Side-chain substitutions in a minibinder against a bacterial acetyltransferase

A tryptophan near the amino terminus of the target, a bacterial acetyltransferase, marks a site formed mainly by a β-strand and a neighbouring helix. The binder is a 69-residue miniprotein. All structures and binding effects described here are computed, and none is measured.

Target sequence: MQPWLIRFALPSETEYLTELALRSKAYWGYSEEFINACRQGFTVDLNYIEQNPTFVLENKELIIGFYSLEHLSENEVELGFLFIEPSEIGKGYGRKLIMHAKQQGQNLGYRRIIIQSDPNAEQFYLNVGGTRIGTKKYANIPNREFPLLQIDLHEIHL

Starting binder sequence: MIEIEDLPERQREYIERLLKRYGLNFDLDDVEILKKTPNKVYLRLSDGRTFVMEFTDDDGVYALIPKKP

Folding the sequences together gives this model.
């Protein structure tokens, strides 16, 4: 039996995925005040997964991480979420999810994935084929910017 | 016609896991195999949803929405 599977998120999993996203964000050392202020922006609910392809990685029936894709334009899709359970960070699961996201974005007809990266994750995205295309300011946090990256999909042959 | 029983046991087990997650019983009436390559199996469920299961070299499986025609 294989140890891991990537599949669609289920309606029953939305609250679990929201809490996973908040735990994963807190891994980078953000304050509880910041995390609570961002809770709505990390909310995964039924309407979200109905409108945006959302996939989980499970291992031995435990959800390890997830990602989603949000339509931007005919050629561009945004990586809406990518989060890994904190105790599982650094074990290659993020790479598995990104490789899946590349294939899924290509299957849906997009040419590029756009990524608004946590600064702490930029090197991870660069290592998996991302290129920096700029920065963007946080909406509610003065003088803070996050990296903006893209992954080109037309080169994928898998 | 490709039958579920014609797939390697590993692939059948993964398909069963996927169907169970979606609340479907694994049997011939719920799954049609549309085509197969060495590492991919294209499925259509009785509710019309289509998946491609991609089997990786490290014993993993991806369930993907297939390319549109």
């Amino acid at each position: 039996m294989q140890p891991w599977l990537i599949r669609f998120a289920l309606p029953s999993e939305t609250e679990y995925l929201t809490e996973l996203a908040l735990r994963s964000k807190a891994y980078w050392g953000y304050s509880e005040e910041f995390i609570n202020a961002c809770r709505q922006g990390f909310t995964v609910d039924l309407n979200y997964i109905e409108q945006n392809p959302t996939f989980v990685l499970e291992n031995k029936e435990l959800i390890i991480g997830f990602y989603s894709l949000e339509h931007l334009s005919e050629n561009e899709v945004e990586l809406g979420f990518l989060f890994i359970e904190p105790s599982e960070i650094g074990k290659g699961y993020g790479r598995k999810l990104i490789m899946h996201a590349k294939q899924q974005g290509q299957n849906l007809g997009y040419r590029r994935i756009i990524i608004q990266s946590d600064p702490n994750a930029e090197q991870f995205y660069l290592n998996v084929g991302g290129t920096r295309i700029g920065t963007k300011k946080y909406a509610n946090i003065p003088n803070r910017e996050f990296p903006l990256l893209q992954i080109d999909l037309h080169e994928i042959h898998l | 016609m490709i039958e579920i029983e014609d797939l390697p046991e590993r692939q059948r087990e993964y398909i069963e896991r996927l169907l169970k997650r979606y609340g479907l019983n694994f049997d011939l009436d719920d799954v049609e195999i549309l085509k197969k390559t060495p590492n991919k199996v294209y499925l259509r469920l009785s509710d019309g949803r289509t998946f491609v299961m991609e089997f990786t070299d490290d014993d993993g499986v991806y369930a993907l929405i297939p390319k549109k025609p």

In the starting model, the binder's fourth strand pairs with the target strand carrying Trp4, through backbone hydrogen bonds from binder Val61 and Ala63 to target Ile6. The binder's first helix covers target Leu5, Arg7, Phe8 and Leu10, while binder Leu64, Ile65 and Lys67 meet the target helix between His100 and Leu108. Each variant is made from, and compared with, the working design, meaning the best binder so far. All substitutions are in the binder.

Lys67→Tyr replaces a loop lysine that rests against target Asn107. Following this substitution, the complex is predicted to be less stable. The variant has no reliable docked arrangement, so its contacts cannot be read. A rigid aromatic ring may suit this position less well than a flexible, charged chain.

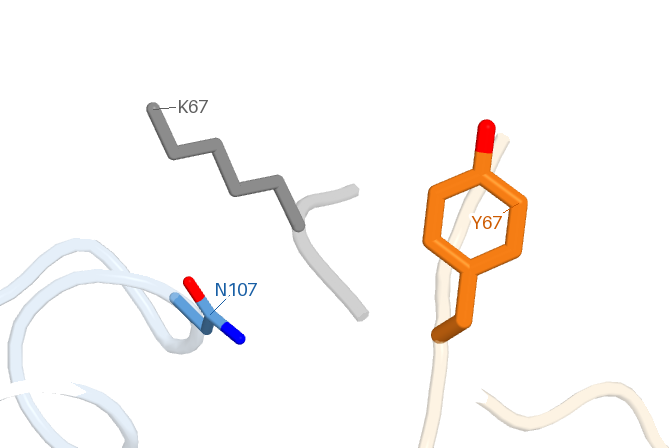
Lys67→Tyr overlaid on the earlier design's pose beside target Asn107, with the old side chain gray, the new one orange and target residues blue. In every panel, a dashed line is a polar contact in that particular model; some don't hold up in repeat predictions, and the text doesn't count them.

Glu13→Asp/Tyr14→Phe alters the first helix, where Glu13 has no persistent target contact and Tyr14 only grazes target Met1. For the binder in complex with the target, the pair is predicted to be about affinity-neutral, and it is not kept. Asp13 also lacks a steady partner, while Phe14 lies against target Pro3 and Leu5. The added nonpolar contact brings no evident net benefit.

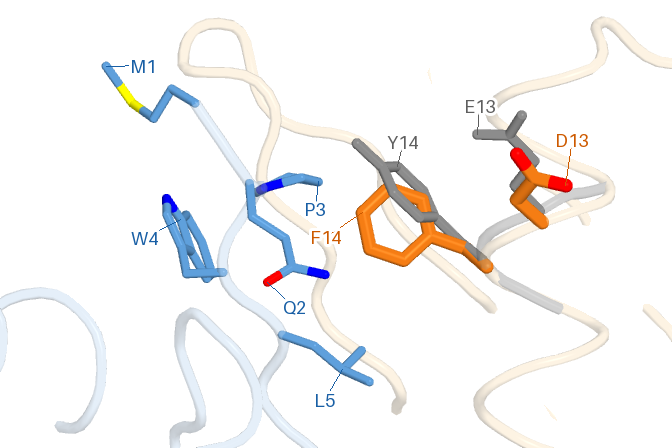
Glu13→Asp/Tyr14→Phe, with target residues Met1 through Leu5.

Lys67→Ala shortens the side chain that meets target Asn107 to a methyl group. The computed consequence for complex formation is a loss, and the binder cannot be placed with confidence. Since both a large and a small uncharged replacement fare worse, lysine's charge or flexible reach probably matters more than size alone.

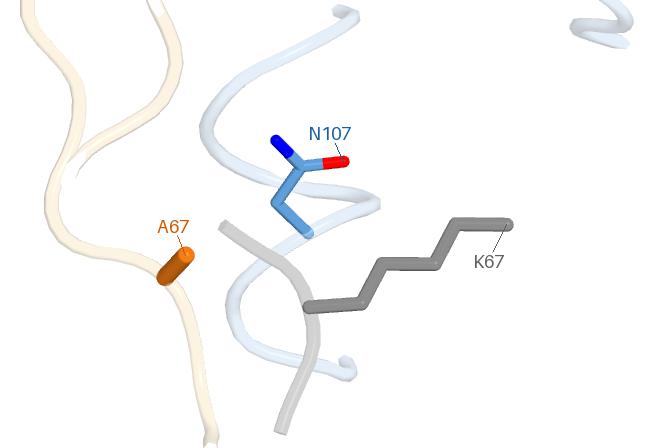
Lys67→Ala overlaid on the earlier design's pose, with target Asn107.

Pro66→Glu puts an acid in place of a loop proline that only brushes target Asn107. Here the substitution lowers predicted binding, and no dependable bound structure emerges. Proline restricts backbone rotation, so its value may lie in positioning its neighbours, binder Ile65 and Lys67.

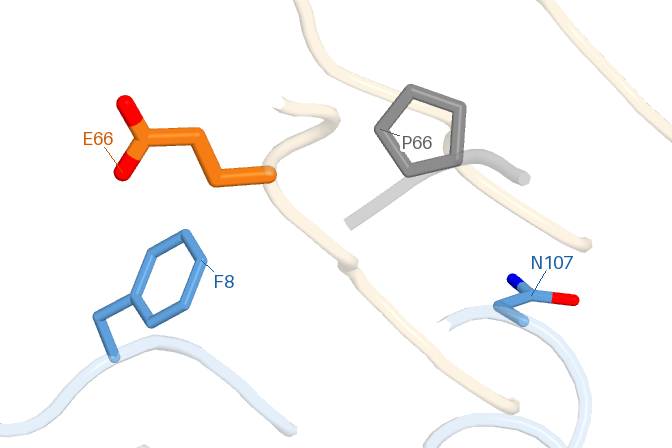
Pro66→Glu, with target Phe8 and Asn107.

Arg21→Gln neutralizes a first-helix residue that forms a salt bridge with target Glu58 but also lies against the like-charged target Arg7. Following the change, the modelled complex is less stable and its geometry is uncertain. The salt bridge and arginine's long packing surface plausibly outweigh any repulsion. The starting sequence remains the working design.

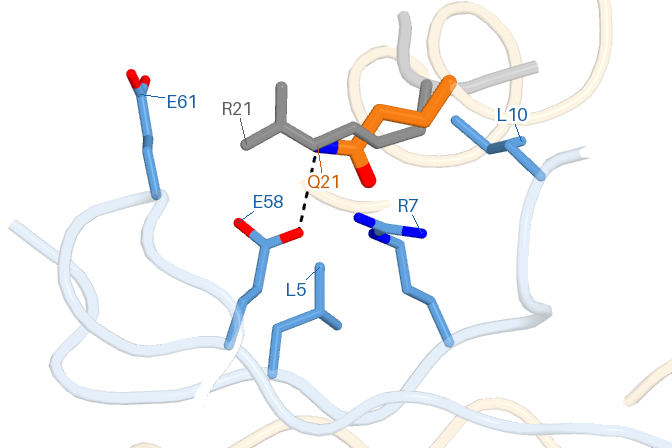
Arg21→Gln, with target Leu5, Arg7, Leu10, Glu58 and Glu61.

Leu64→Tyr changes a fourth-strand residue that sits against His100, Gln103 and Gln104 of the target helix. The variant is predicted to be strongly affinity-enhancing and becomes the working design. Tyr64 touches the same three residues, and binder Tyr62 gains contact with target Lys96. A broad ring with a polar hydroxyl probably matches this histidine and glutamine surface better than an aliphatic chain does.

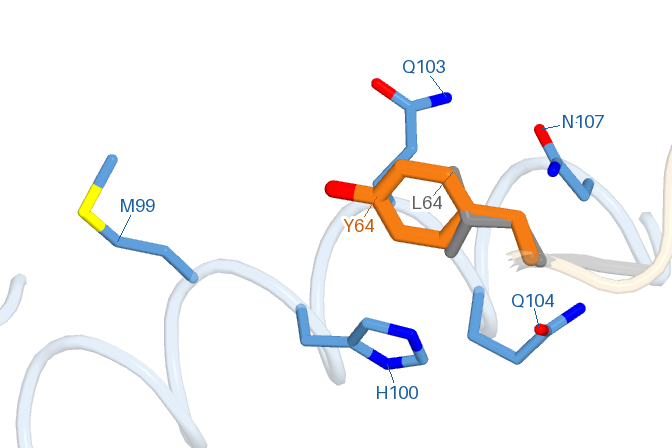
Leu64→Tyr, with target Met99, His100, Gln103, Gln104 and Asn107.

Asp58→Glu lengthens a loop acid that, in the working design, contacts and hydrogen-bonds to target Trp4 and forms a salt bridge with target Lys96. The computation shows no real difference in complex formation, and aspartate stays. Glu58 retains the salt bridge but loses both tryptophan interactions, suggesting that the charge pair may be the more important feature.

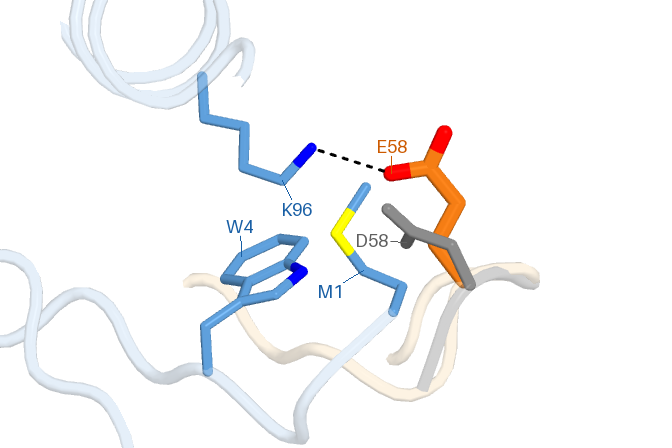
Asp58→Glu, with target Met1, Trp4 and Lys96.

Pro66→Gln exchanges the proline at the fringe of target Asn107 for a neutral amide. Here the substitution lowers computed binding. Gln66 makes fuller contact with that asparagine, and binder Arg21 gains a salt bridge to target Glu61. However, binder Ile65 loses its packing against target Gln104 and its backbone hydrogen bond to target Asn107, and binder Arg17 leaves target Leu5. Both replacements of Pro66 are consistent with proline holding the loop in shape.

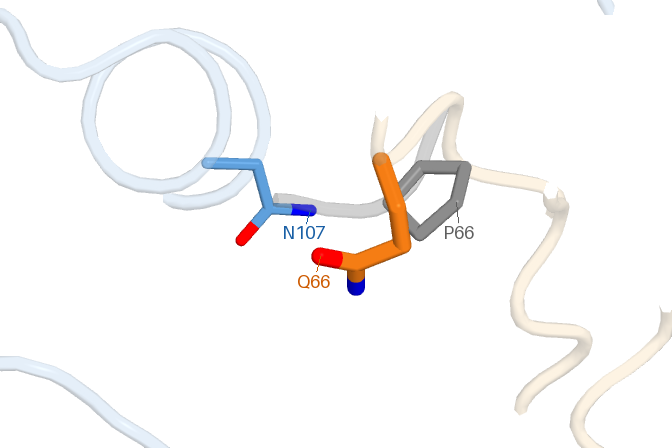
Pro66→Gln, with target Asn107.

Val61→Ala trims a fourth-strand residue whose side chain meets target Leu5 and whose backbone now bonds to target Trp4 and Ile6. Following this substitution, the predicted complex is more stable, and Ala61 is carried forward. The backbone bonds persist, but the Leu5 contact disappears, as do those of binder Tyr62 with target Lys96 and binder Tyr64 with target His100 and Gln104. These losses do not explain the gain, although a small side chain may let the strands pair more comfortably.

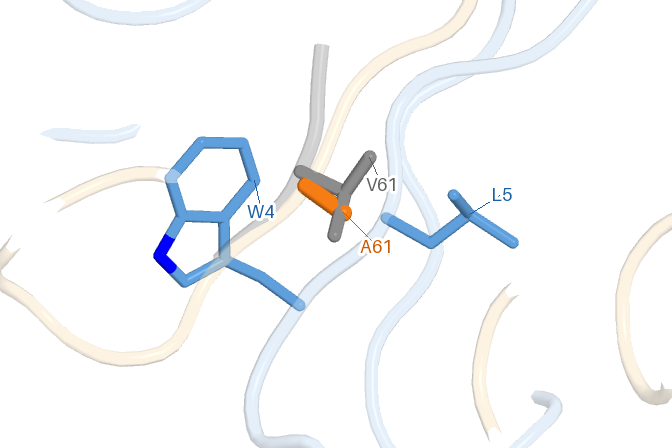
Val61→Ala, with target Trp4 and Leu5.

Ala63→Phe adds a ring to a strand residue whose backbone hydrogen-bonds to target Ile6 and His100. For the modelled complex, this is an affinity-reducing change. Phe63 keeps both bonds and reaches target Arg7 and Phe8, while binder Tyr14 shifts from target Gln2 to Pro3. Accommodating the ring may cost more than the extra contact returns.

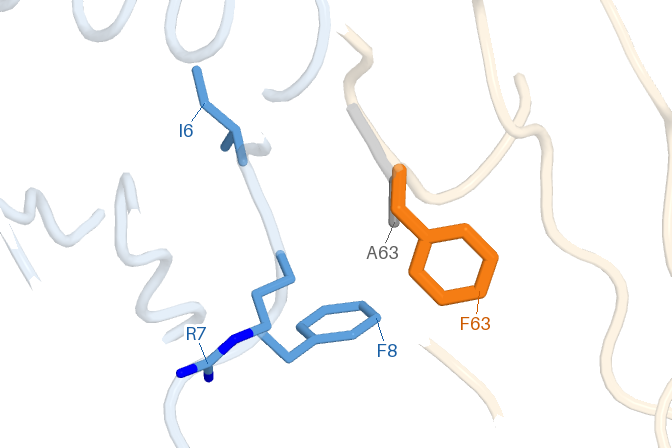
Ala63→Phe, with target Ile6, Arg7 and Phe8.

Arg17→Leu/Asp59→Gly removes two charges. In the first helix, Arg17 touches target Leu5, hydrogen-bonds to the backbone of target Gln2 and pairs with target Glu58. In the fourth strand, Asp59 lies against target Pro3. The predicted consequence for complex formation is a gain, and both substitutions enter the working design. Leu17 keeps only the Leu5 contact, and Gly59 scarcely reaches Pro3. Binder Tyr64 regains target His100 and Gln104, and binder Ile65 picks up target Phe55. Nonpolar packing or a freer backbone could improve the seating, but neither substitution can be credited alone.

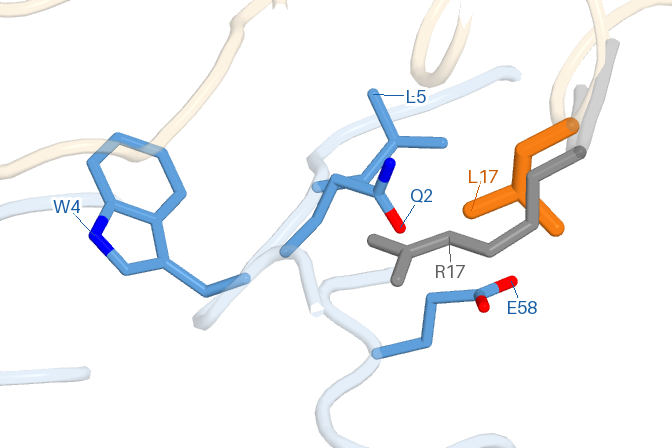
Arg17→Leu, with target Gln2, Trp4, Leu5 and Glu58.

Tyr22→His/Ala61→Leu changes a first-helix tyrosine that covers target Phe8 and Leu10 and hydrogen-bonds to the Phe8 backbone, together with the alanine paired to target Trp4 and Ile6. Here the combination sharply lowers predicted binding. His22 makes no lasting target contact, whereas Leu61 keeps the backbone bonds and adds target Leu5. Loss of the tyrosine's interactions is a likely cause, though renewed bulk at position 61 may contribute.

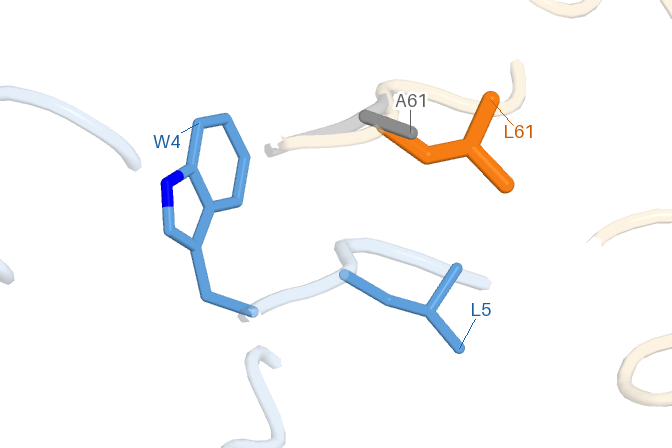
Ala61→Leu, with target Trp4 and Leu5.

Tyr22→Met/Ala63→Phe replaces the same tyrosine over target Phe8 and Leu10, along with the alanine bonded to target Ile6 and His100. Following these substitutions, the complex is expected to be less stable. Met22 touches Phe8 but lacks the hydrogen bond and the Leu10 contact. Phe63 keeps its backbone bonds and meets target Leu5, while target Phe8 gains binder Leu18 and loses binder Ile65. Because Phe63 was unfavorable alone in an earlier design, methionine's share of the loss is unclear.

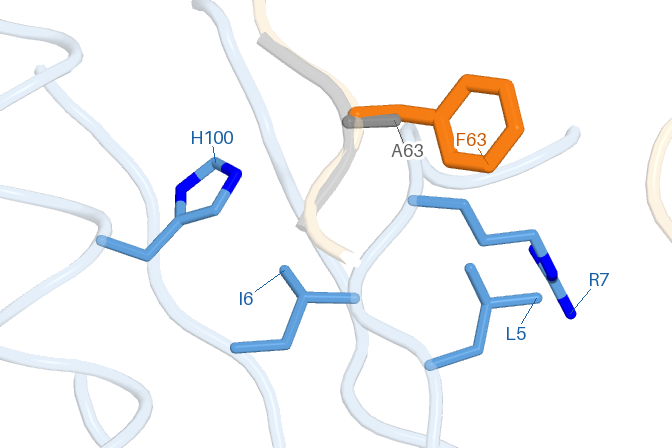
Ala63→Phe, with target Leu5, Ile6, Arg7 and His100.

Gly60→Val introduces a branched side chain at a fourth-strand position in marginal contact with target Trp4. The variant is predicted to be strongly affinity-reducing and yields no trustworthy binding mode. Valine may crowd the tryptophan or disfavor a backbone shape that glycine adopts easily.

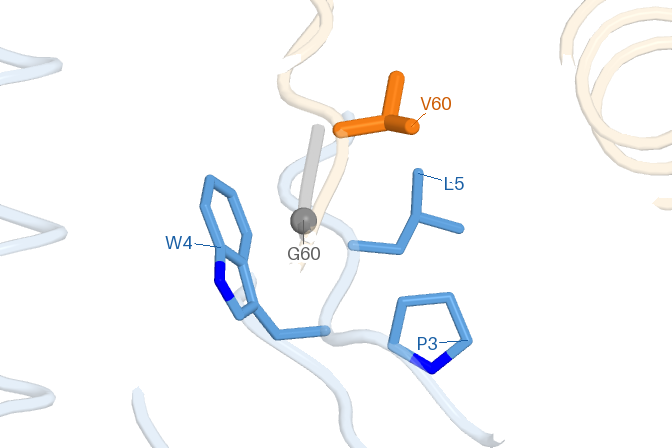
Gly60→Val, with target Pro3, Trp4 and Leu5.

Ala63→Gly removes the methyl group from the residue whose backbone bonds to target Ile6 and His100. The computed consequence for complex formation is a large loss. Both bonds survive, and only the contact of binder Tyr64 with target Gln104 is lost, which hardly accounts for so large an effect. Glycine may loosen the strand, whereas alanine would steady it without the bulk of phenylalanine.

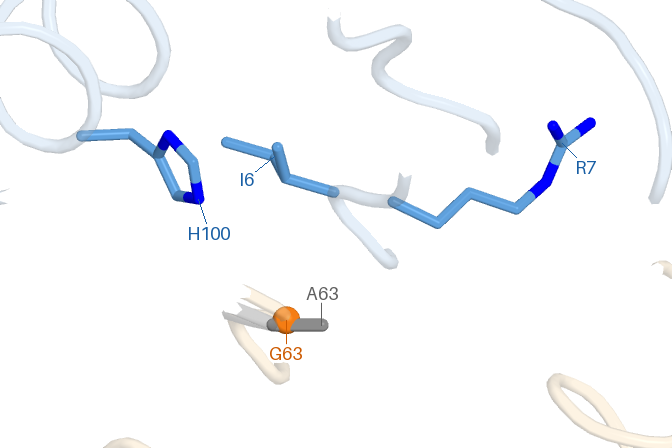
Ala63→Gly, with target Ile6, Arg7 and His100.

Tyr14→His/Ala63→Phe again changes the alanine bonded to target Ile6 and His100, along with a tyrosine that now hydrogen-bonds to the backbone of target Trp4 and rests on target Leu5. Here the pair lowers modelled binding. His14 touches only target Pro3, and Phe63 adds target Arg7 and Phe8 to its backbone bonds. Binder Tyr64 loses target Gln104, and binder Ile65 loses target Phe55. The result fits the other Phe63 variants and leaves the effect of histidine unresolved.

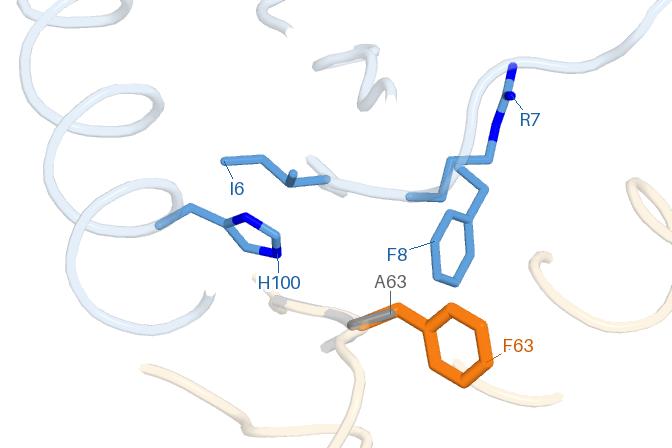
Ala63→Phe, with target Ile6, Arg7, Phe8 and His100.

Ala61→Glu places an acid on the strand residue paired with target Trp4 and Ile6. Following this substitution, the predicted complex is far less stable, with no well-defined placement of the binder. A long, charged side chain is probably costly beside the nonpolar target Leu5, where even valine fares worse than alanine.

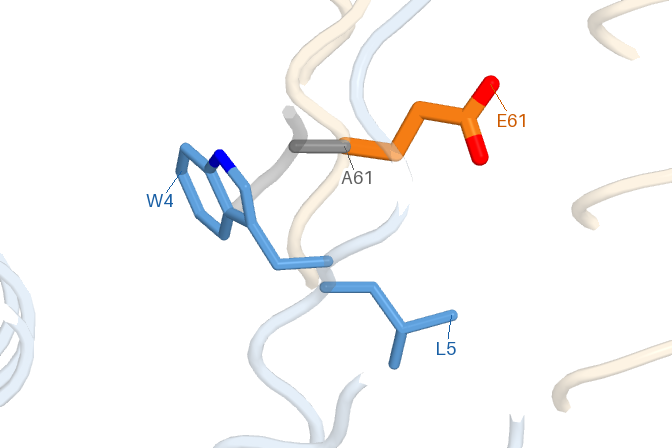
Ala61→Glu, with target Trp4 and Leu5.

The best design overall carries Arg17→Leu/Asp59→Gly/Val61→Ala/Leu64→Tyr. It is predicted to bind far better than the starting design, and its interface is modelled with confidence.

Final binder sequence: MIEIEDLPERQREYIELLLKRYGLNFDLDDVEILKKTPNKVYLRLSDGRTFVMEFTDDGGAYAYIPKKP

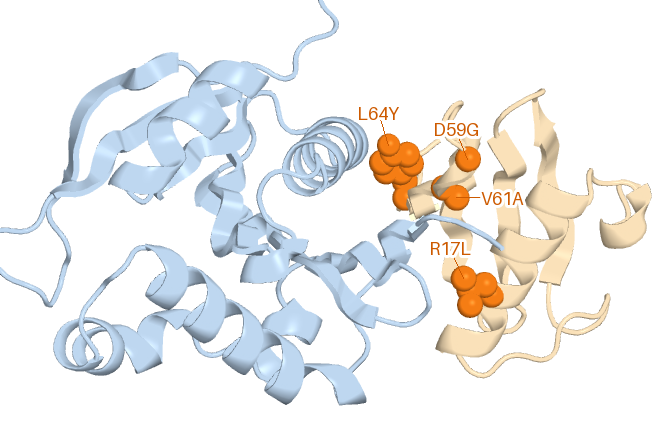
The whole final complex, with the target pale blue, the binder pale orange and side chains that differ from the start as orange spheres.

For this target, the predictions favor a binder strand that pairs with target Trp4 and Ile6 through small residues: alanine at binder positions 61 and 63, preceded by glycine at 60. Larger side chains flank this pairing. Binder Tyr64, the clearest single gain, covers the polar face of the target helix. Binder Tyr62 lies on target Trp4, Ile6 and His100, and binder Ile65 on target Phe8, Phe55 and Leu108, although neither position is varied.

Around the strand, the models favor retaining binder Tyr22 over target Phe8 and Leu10, binder Arg21 opposite target Glu58, an acid at binder position 58 opposite target Lys96, and Pro66 and Lys67 in the binder's terminal loop. Binder Leu17 and Gly59 are favored as a pair. They disfavor valine at 60, bulk or negative charge at 61, either a ring or glycine at 63, and removal of the positive side chains at 21 and 67. Additional contacts alone are a poor guide to predicted binding at this site.